Minibinder design against a LysR family regulator

The target is a LysR family transcriptional regulator from Synechococcales, and the sequence used here may cover just one of its domains.

Target sequence: MLRDLQLVDVLELTGSTTASAAQIGLSQASVSRRYRALARELGLQRLAAASMGKRYGDTPWLQLLRRGINSHRLAWGVLRLGGSDQDAALWQGQHGVEWVTLGRRQQQHWQPLLQLELLDAVALQELPPDAVTGDLPYRLLRSPHGWLACRLEPVVLRLAERLGFEDTGAQRR

Starting binder, 63 residues: MTEEEFLKYAKEFIKEIEKIKNPKVKKALIEVAEELLEELGFFSGFSSKTLEEVKKKLRKLRR

In silico complex, binder last:
């Protein structure tokens, strides 16, 4: 059951059962069946009109469960990193990285995914428009391959630095 | 996660499980919490006293 609960996060990140199936190596029917069983067993609701990151369940216990699962993964030194298909070849299979190819809408609205701790970091090809303000709800790091927007968690930042990303010092005041 | 942060987290998680009215859902989440909190505590090497305190609270939820 604990492993199947991570399916909720994969569904939020990919935006579909088809894309989630590709992500985790199952059939679309198996993903759909597993989510329905999990949702029935745990009282989760799928709400397609809910805000980004809350479409497959939105309860206080789910958020706490996600935090605990993430803490365990981070303690093993593994970042959950998401982005476009373009970046997948750089990161998929990389040691210390659990890569997720984000759905199109998730790529456009990635900040809630960090705020809800569905992702630790997002790979970006271009500097975000608000990066120069210096008062960001995320930390921006740089590498030769682009940018990484990290959620504000010290262990996430340390792991990102081990992957070769550098703090840009986005704080300008 | 520090030992203090772990206790706070476990207390918060248990508190949310207590609010669940459906007994089947509550039982399933207690089982999930037991598995997760044991994995976190063992991996982090927290004291036996801390781990037993958390287990005691989880056993109370089963009533």
């Amino acid at each position: 059951m604990l492993r199947d609960l991570q399916l909720v996060d994969v569904l939020e990140l990919t935006g579909s059962t088809t894309a989630s199936a590709a992500q985790i190596g199952l059939s679309q029917a198996s993903v759909s069946r597993r989510y329905r069983a999990l949702a029935r067993e745990l009282g989760l609701q799928r709400l397609a009109a809910a805000s980004m990151g809350k479409r497959y369940g939105d309860t206080p216990w789910l958020q706490l469960l996600r935090r605990g699962i993430n803490s365990h993964r981070l303690a093993w030194g593994v970042l959950r990193l998401g982005g476009s298909d373009q970046d997948a070849a750089l990161w998929q299979g990389q040691h210390g990285v659990e890569w997720v190819t984000l759905g199109r809408r998730q790529q456009q609205h990635w900040q809630p995914l960090l705020q809800l701790e569905l992702l630790d970091a997002v790979a970006l090809q271009e500097l975000p428009p608000d990066a120069v303000t210096g008062d960001l709800p995320y930390r921006l790091l740089r590498s030769p391959h682009g940018w990484l927007a990290c959620r504000l968690e010290p262990v996430v930042l340390r792991l990102a630095e081990r992957l070769g990303f550098e703090d840009t010092g986005a704080q300008r005041r | 996660m520090t030992e203090e942060e772990f206790l706070k987290y476990a207390k918060e998680f248990i508190k949310e499980i207590e609010k669940i009215k459906n007994p089947k859902v509550k039982k399933a989440l207690i089982e999930v919490a037991e598995e997760l909190l044991e994995e976190l505590g063992f991996f982090s090497g927290f004291s036996s006293k801390t781990l037993e305190e958390v287990k005691k609270k989880l056993r109370k939820l089963r009533r």

The site on the target is mostly helical. It comprises Met1, Leu2 and Leu5 at the N-terminus, a patch formed by Glu41, Leu42 and Gly43, and a stretch from Pro60 to Trp76 that mixes nonpolar residues with Arg67, Ser71 and His72. The binder meets it with its first two helices. Nothing here is measured: every structure and every effect on binding is a prediction.

The first candidate carries E12Y and A28F. Introduced into the starting binder, they are a large predicted setback for binding. On helix 1, Tyr12 gives up the glutamate's salt bridge to target Arg67 and most of its contact with Leu64. On helix 2, Ala28 touches only target Met1, while Phe28 also reaches Leu5 and Leu42. Binder Val32 and Leu29 lose those same partners, so the ring may be crowding out its neighbours. The starting design remains the running best.

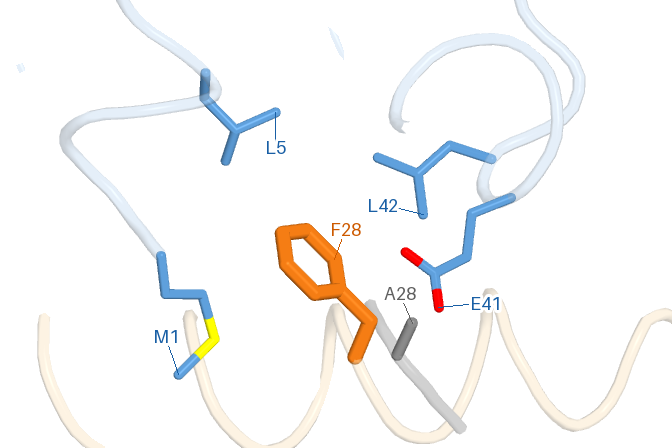
A28F beside target Met1, Leu5, Glu41 and Leu42, with the old side chain gray, the new one orange and target residues blue. These views use one predicted model apiece and draw its polar contacts as dashes; the text counts only contacts that most of the models share.

As a variant of the running best, Y9H with E12I and F13Y is predicted to be a far weaker binder. All three sit on helix 1, where Tyr9 hydrogen-bonds to the target backbone at Leu64 and Gly68, Glu12 pairs with target Arg67, and Phe13 rests on target Leu65. The variant cannot be placed reliably on the target, so there are no new contacts to explain the loss.

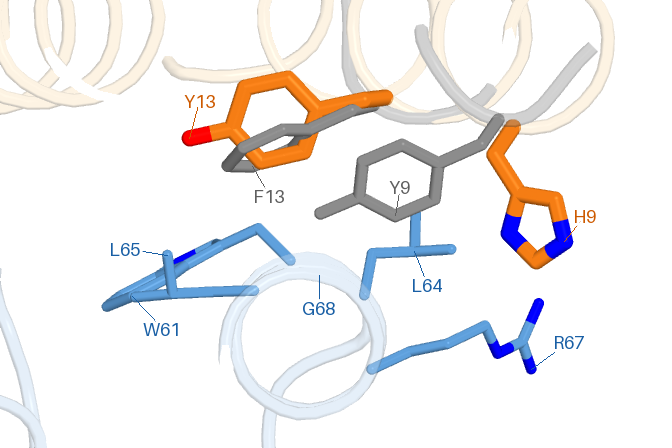
Y9H and F13Y laid onto the earlier pose, with target Trp61, Leu64, Leu65, Arg67 and Gly68.

What V25K and E39S do, basically, is leave predicted binding as it was. Lys25 keeps the valine's contact with target Leu42, hydrogen-bonds to its backbone and reaches Trp61. Further along helix 2, Ser39 turns a glancing contact with target His72 into a hydrogen bond. The new bonds may only repay the cost of shedding water, and neither replacement is kept.

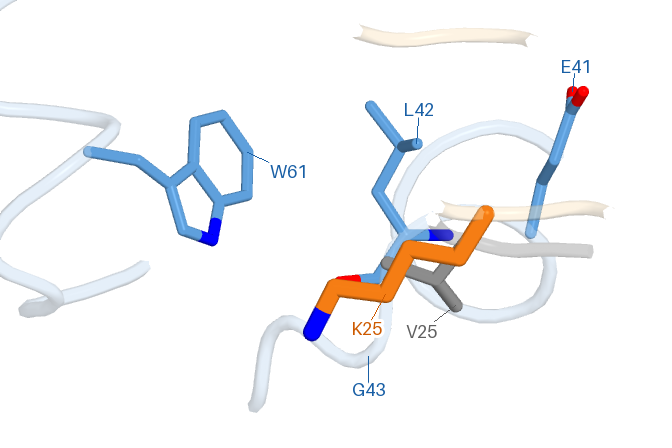
V25K with target Glu41, Leu42, Gly43 and Trp61.

A28Y and L40R on the binder: computed binding sharply down against the running best. Tyr28 spreads over target Met1, Leu5 and Leu42, and binder Leu29 again loses target Leu42. Arg40 gives up the leucine's packing against target Ser71 and His72, while binder Phe43 comes off target Ala75 and Trp76. Either replacement could be responsible.

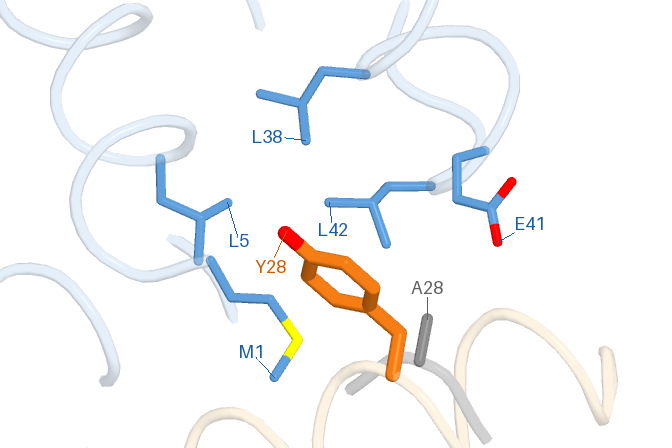
A28Y among target Met1, Leu5, Leu38, Glu41 and Leu42.

Note: A28R with F43V is expected to strengthen the complex. Arg28 lies against target Met1 and Leu42 and forms a salt bridge with Glu41, a plausible match for a nonpolar patch with an acidic edge. Val43 keeps the phenylalanine's target partners, His72, Ala75 and Trp76, with less bulk, and binder Ile20 gains contact with target Trp61. The two effects cannot be separated, and both replacements enter the running best.

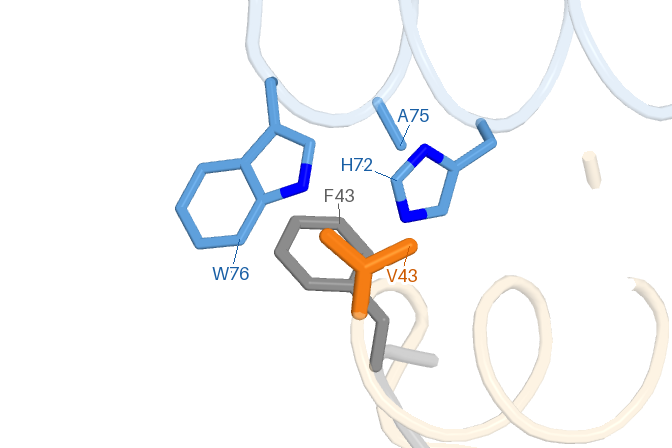
F43V facing target His72, Ala75 and Trp76.

Relative to the running best, F13L, V25I and L29V together seem to favor complex formation in the model. Leu13 stays on target Leu65 but lets go of Leu64. Ile25 extends from target Leu42 to Gly43, while Val29 leaves Leu42 and keeps Trp61. Binder Leu36 gains target Leu65, and binder Arg28 loses target Met1. The nonpolar side chains may simply fit together better, and all three are carried forward.

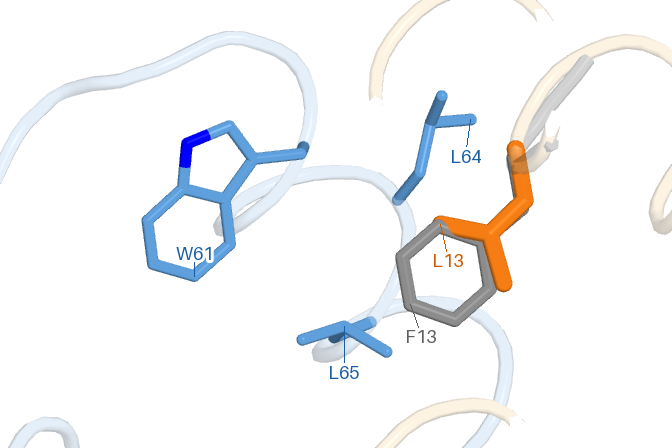
F13L near target Trp61, Leu64 and Leu65.

Introduced into this binder, I20Q, R28Y and L40Y are a predicted setback. In the binder's loop, Gln20 only grazes target Trp61, where isoleucine packs. Tyr28 exchanges the salt bridge to target Glu41 for packing and a backbone hydrogen bond at Met1. Tyr40 reaches target Ala75, but binder Val43 loses both that residue and His72. The new contacts apparently fail to make up for the old.

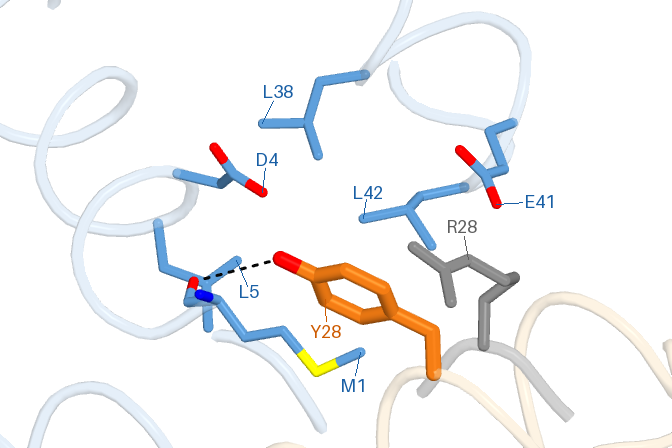
R28Y with target Met1, Asp4, Leu5, Leu38, Glu41 and Leu42.

The candidate with Y9F, L13V and L36Y is modelled as a much weaker binder than the running best. Phe9 lacks the hydroxyl that bonds to the target backbone, while Val13 touches target Leu64 and Leu65. Tyr36 loses the leucine's contact with target Gly68, and binder Glu35, Leu40 and Val43 each lose some packing. Glycine lets a helix approach closely, so a large ring here may hold helix 2 away.

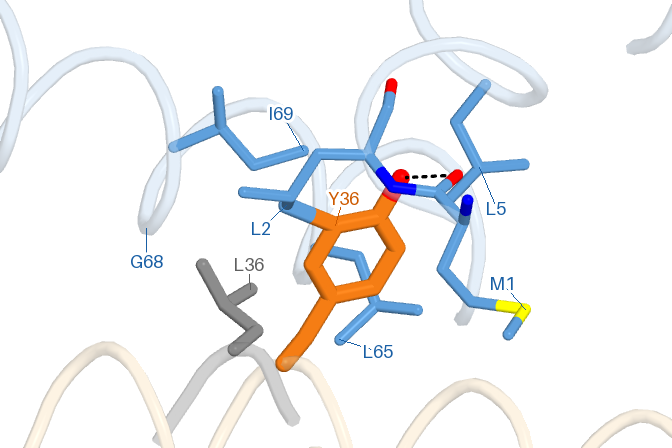
L36Y with target Met1, Leu2, Leu5, Leu65, Gly68 and Ile69.

What Y9F and V32Y do is leave computed binding about where it was. Phe9 loses the backbone hydrogen bonds but still lies against target Leu64, Arg67 and Gly68. Val32 touches only target Met1, whereas Tyr32 adds Leu2, Leu5 and Leu42. Either the hydroxyl at binder position 9 matters little or the extra packing offsets its loss. The running best stands.

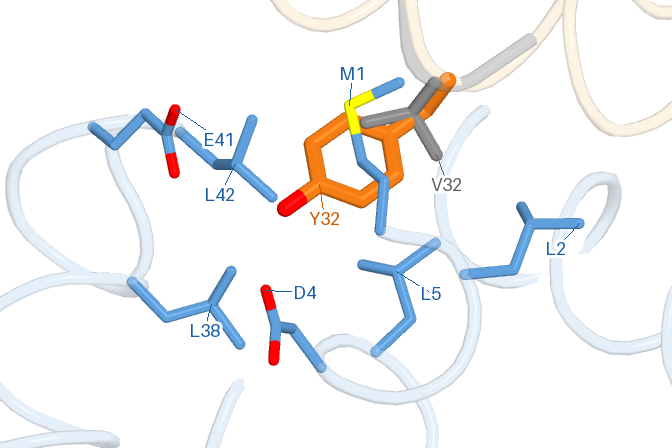
V32Y among target Met1, Leu2, Asp4, Leu5, Leu38, Glu41 and Leu42.

I25E, V32I and E39K on the binder: predicted binding flat. Glu25 preserves the contacts with target Leu42 and Gly43, Ile32 adds target Leu42 and Leu65, and Lys39 settles against target Leu2 and His72, which the glutamate only brushes. Broader contact along helix 2 brings no net gain, and the candidate is set aside.

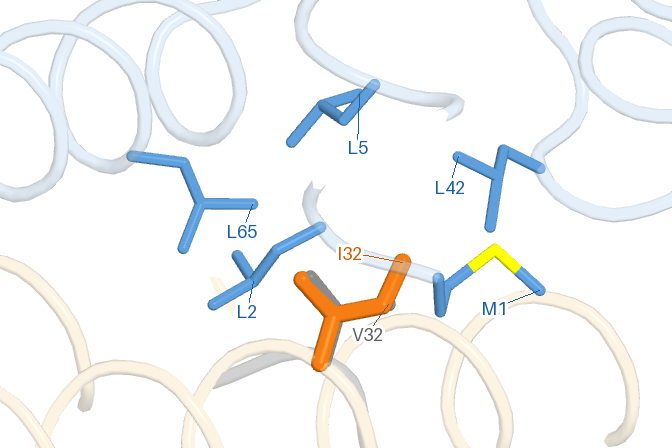
V32I with target Met1, Leu2, Leu5, Leu42 and Leu65.

Note: L36V with L40I is expected to leave the complex about as stable as before. Val36 retains the leucine's contacts with target Leu2, Leu65, Gly68 and Ile69, suggesting that a smaller aliphatic group is enough. Ile40 keeps target Gly68 but loses Ser71 and His72. Binder Glu39 now hydrogen-bonds to that histidine, perhaps compensating. Neither replacement is adopted.

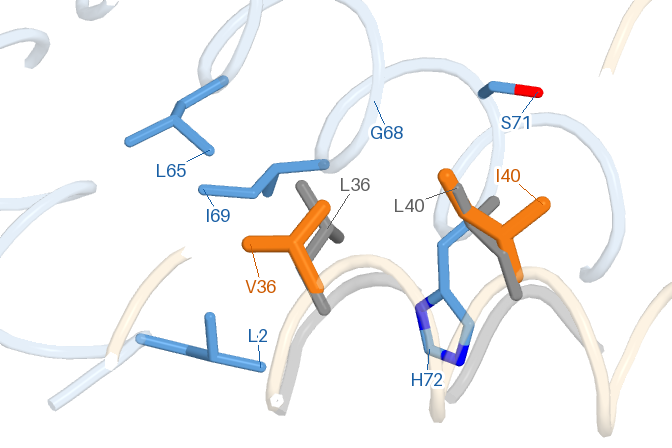
L36V and L40I with target Leu2, Leu65, Gly68, Ile69, Ser71 and His72.

Relative to the running best, E16L, R28Y and E35M are predicted to strongly disfavor complex formation. The binder shifts on the target. Leu16 leaves target Pro60 and Leu64 for Leu42 while keeping Trp61, Tyr28 moves from target Glu41 and Leu42 to the N-terminus, and Met35 adds target His72. Binder Tyr9 loses its hydrogen bond to target Leu64 and its packing with Arg67 and Gly68, so unseating helix 1 is a likely part of the cost.

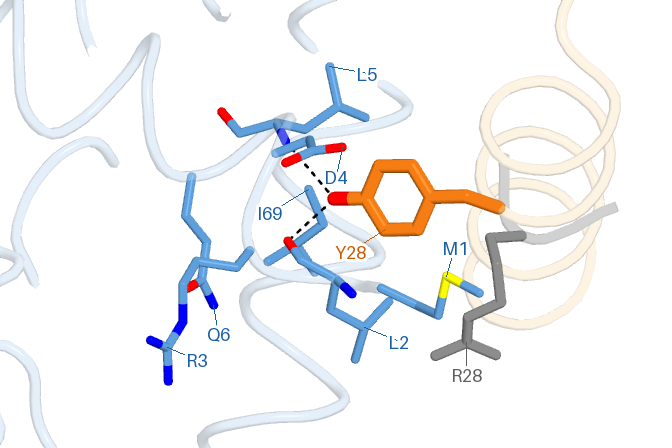
R28Y, with the old binder laid onto the new pose, beside target Met1, Leu2, Arg3, Asp4, Leu5, Gln6 and Ile69.

Introduced into helix 2, A33I and E39Q are a setback for computed binding. Ile33, like the alanine, hardly reaches target Leu65, and Gln39 makes firmer contact with target His72. Binder Leu13, however, loses target Leu65. Added bulk at position 33 might disturb packing between the binder's helices, though the contacts do not settle this.

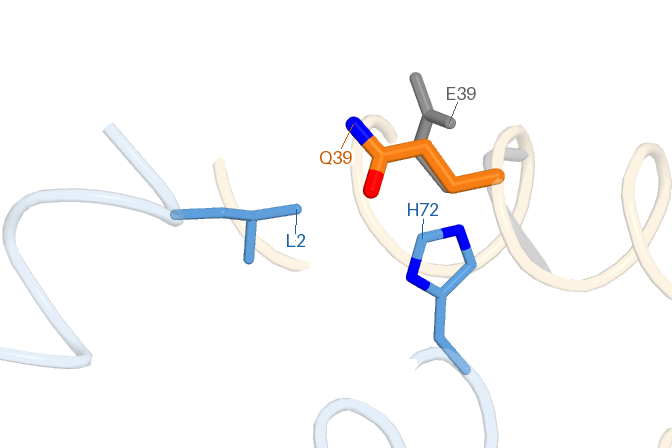
E39Q near target Leu2 and His72.

As a variant of the running best, E35K with V43Q is predicted to bind about equally well. Lys35 touches target Leu2 just as glutamate does, despite the reversed charge. Gln43 loses target Trp76 but keeps His72 and Ala75 and hydrogen-bonds to the His72 backbone. This end of helix 2 seems to tolerate a polar group. The running best is unchanged.

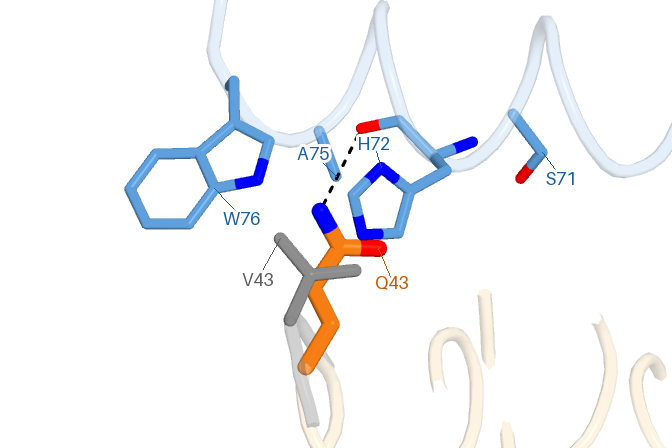
V43Q facing target Ser71, His72, Ala75 and Trp76.

What I20L and V32I do, in the model, is leave binding much as it was. Leu20 holds the loop's contact with target Trp61. Ile32 trades target Met1 for Leu5, Leu42 and Leu65, while binder Ile25 loses target Gly43. These conservative replacements appear to exchange equivalent nonpolar contacts, and they are not carried forward.

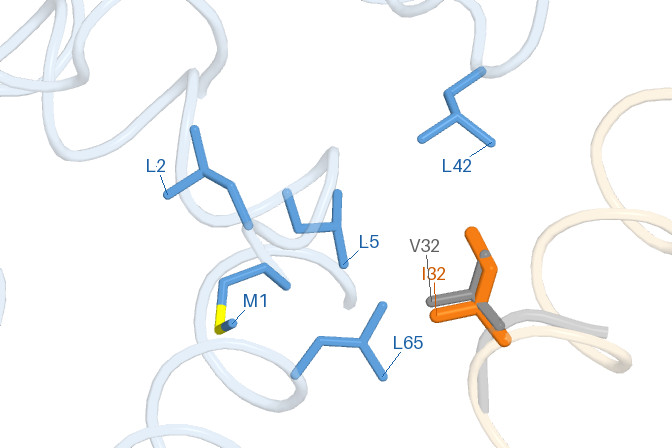
V32I beside target Met1, Leu2, Leu5, Leu42 and Leu65.

I20W and E35W on the binder: predicted binding far down. Trp20 keeps target Trp61 and reaches Leu42, but binder Ile25 loses target Leu42 and Gly43. Trp35 stays on target Leu2, which binder Leu36 no longer contacts. Each indole seems to take surface from an existing contact.

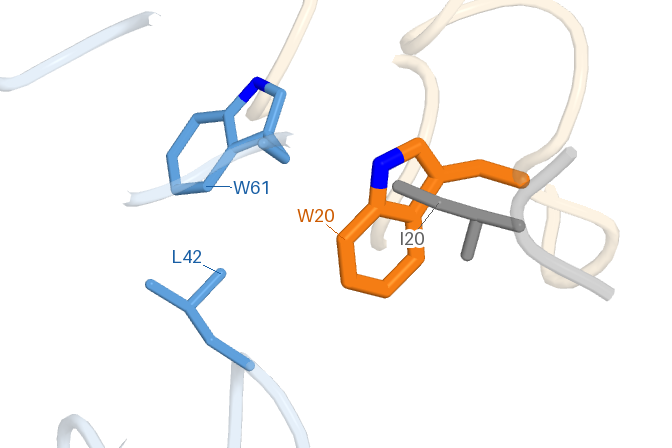
I20W with target Leu42 and Trp61.

Note: E12G with E35V is expected to leave the strength of the complex essentially unchanged. Gly12 forfeits the salt bridge to target Arg67 and most contact with Leu64, and Val35 no longer holds target Leu2. Both glutamates therefore look dispensable, which points toward A28F, or the tyrosine's own bulk, as the trouble in the first candidate. The running best stays.

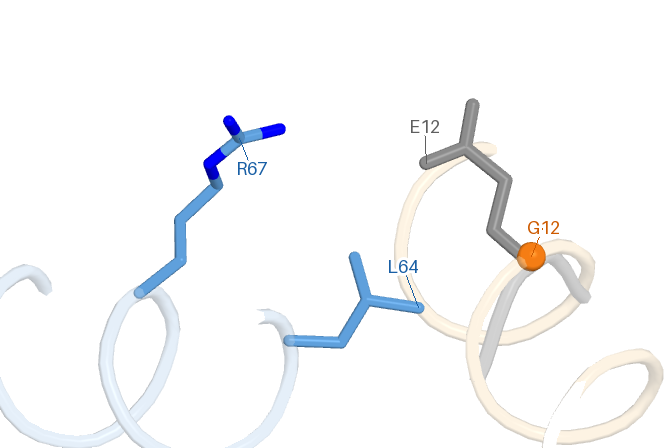
E12G near target Leu64 and Arg67.

Relative to the running best, L13S and E16Y seem to strongly disfavor the modelled complex. Small, polar Ser13 loses target Leu65 and only skims Leu64. Tyr16 keeps target Pro60 and Leu64 but loses Trp61. Helix 1 covers less of this hydrophobic patch, a plausible cause that cannot be assigned to either replacement alone.

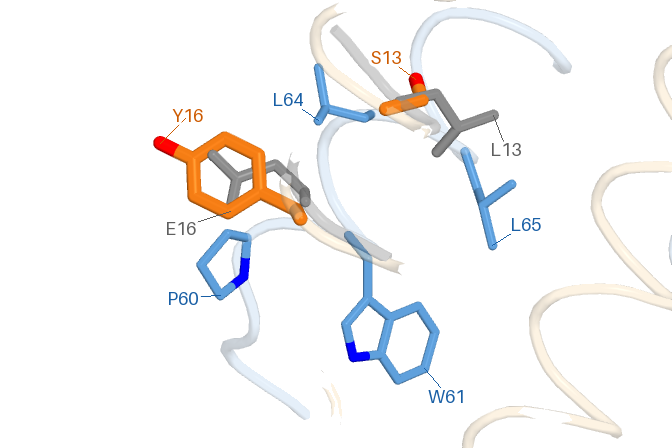
E16Y and L13S with target Pro60, Trp61, Leu64 and Leu65.

Introduced into this binder, E3D and R28K are predicted to be neutral for binding. Binder position 3 has no lasting target contact with either side chain. Lys28 keeps the positive charge but only brushes target Met1, Glu41 and Leu42, so the arginine's firm salt bridge does not appear essential. Neither replacement is kept.

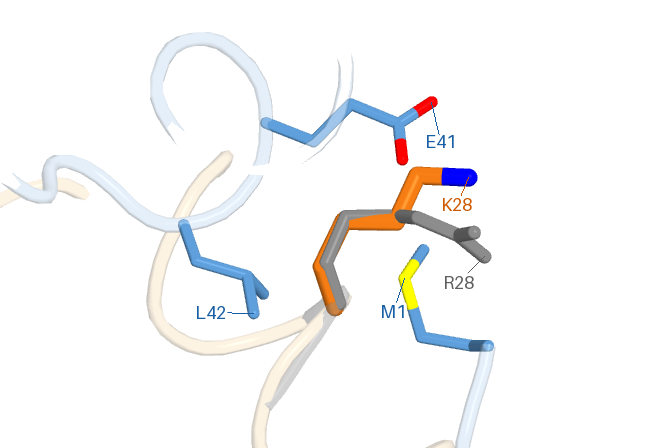
R28K with target Met1, Glu41 and Leu42.

The best design overall carries F13L, V25I, A28R, L29V and F43V. It is predicted to bind better than the start, and its interface is modelled with confidence.

Final sequence: MTEEEFLKYAKELIKEIEKIKNPKIKKRVIEVAEELLEELGFVSGFSSKTLEEVKKKLRKLRR

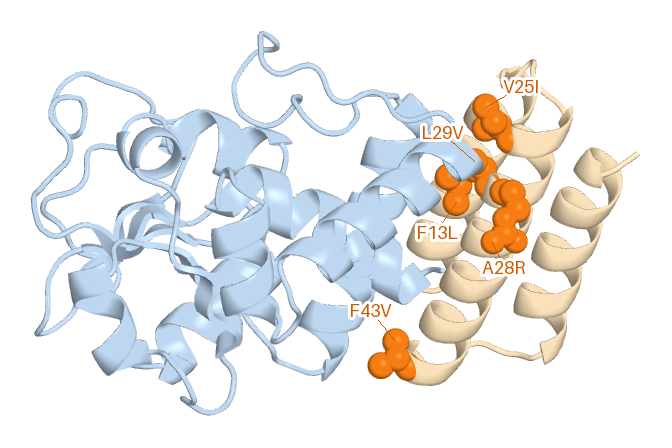
The final complex, with the target pale blue, the binder pale orange and side chains that differ from the start as orange spheres.

The predictions favor a binder face of moderately sized nonpolar side chains, though every replacement is tested in company, so single-position preferences are inferences. On helix 1, they favor a tyrosine or possibly phenylalanine ring at position 9 over target Leu64, Arg67 and Gly68, leucine at 13 against target Leu65, and glutamate at 16 along target Pro60, Trp61 and Leu64. In the loop, isoleucine or leucine at 20 suits target Trp61.

On helix 2, they favor Ile25 and Val29 by target Leu42 and Trp61, arginine or lysine at 28 near target Glu41, compact aliphatic groups at 36 and 40 over target Gly68, and valine or glutamine at 43 by target His72. Binder positions 12, 25, 32, 35 and 39 accept varied chemistry in at least some combinations.

The replacements to avoid are aromatic rings at binder position 28, which accompany weaker predicted binding every time, and, on thinner evidence, extra bulk at 20, 33, 36 or 40, small or polar groups at 13, and leucine or tyrosine at 16. A side chain that touches more of this target is not expected to help if its neighbours lose their own contacts to make room.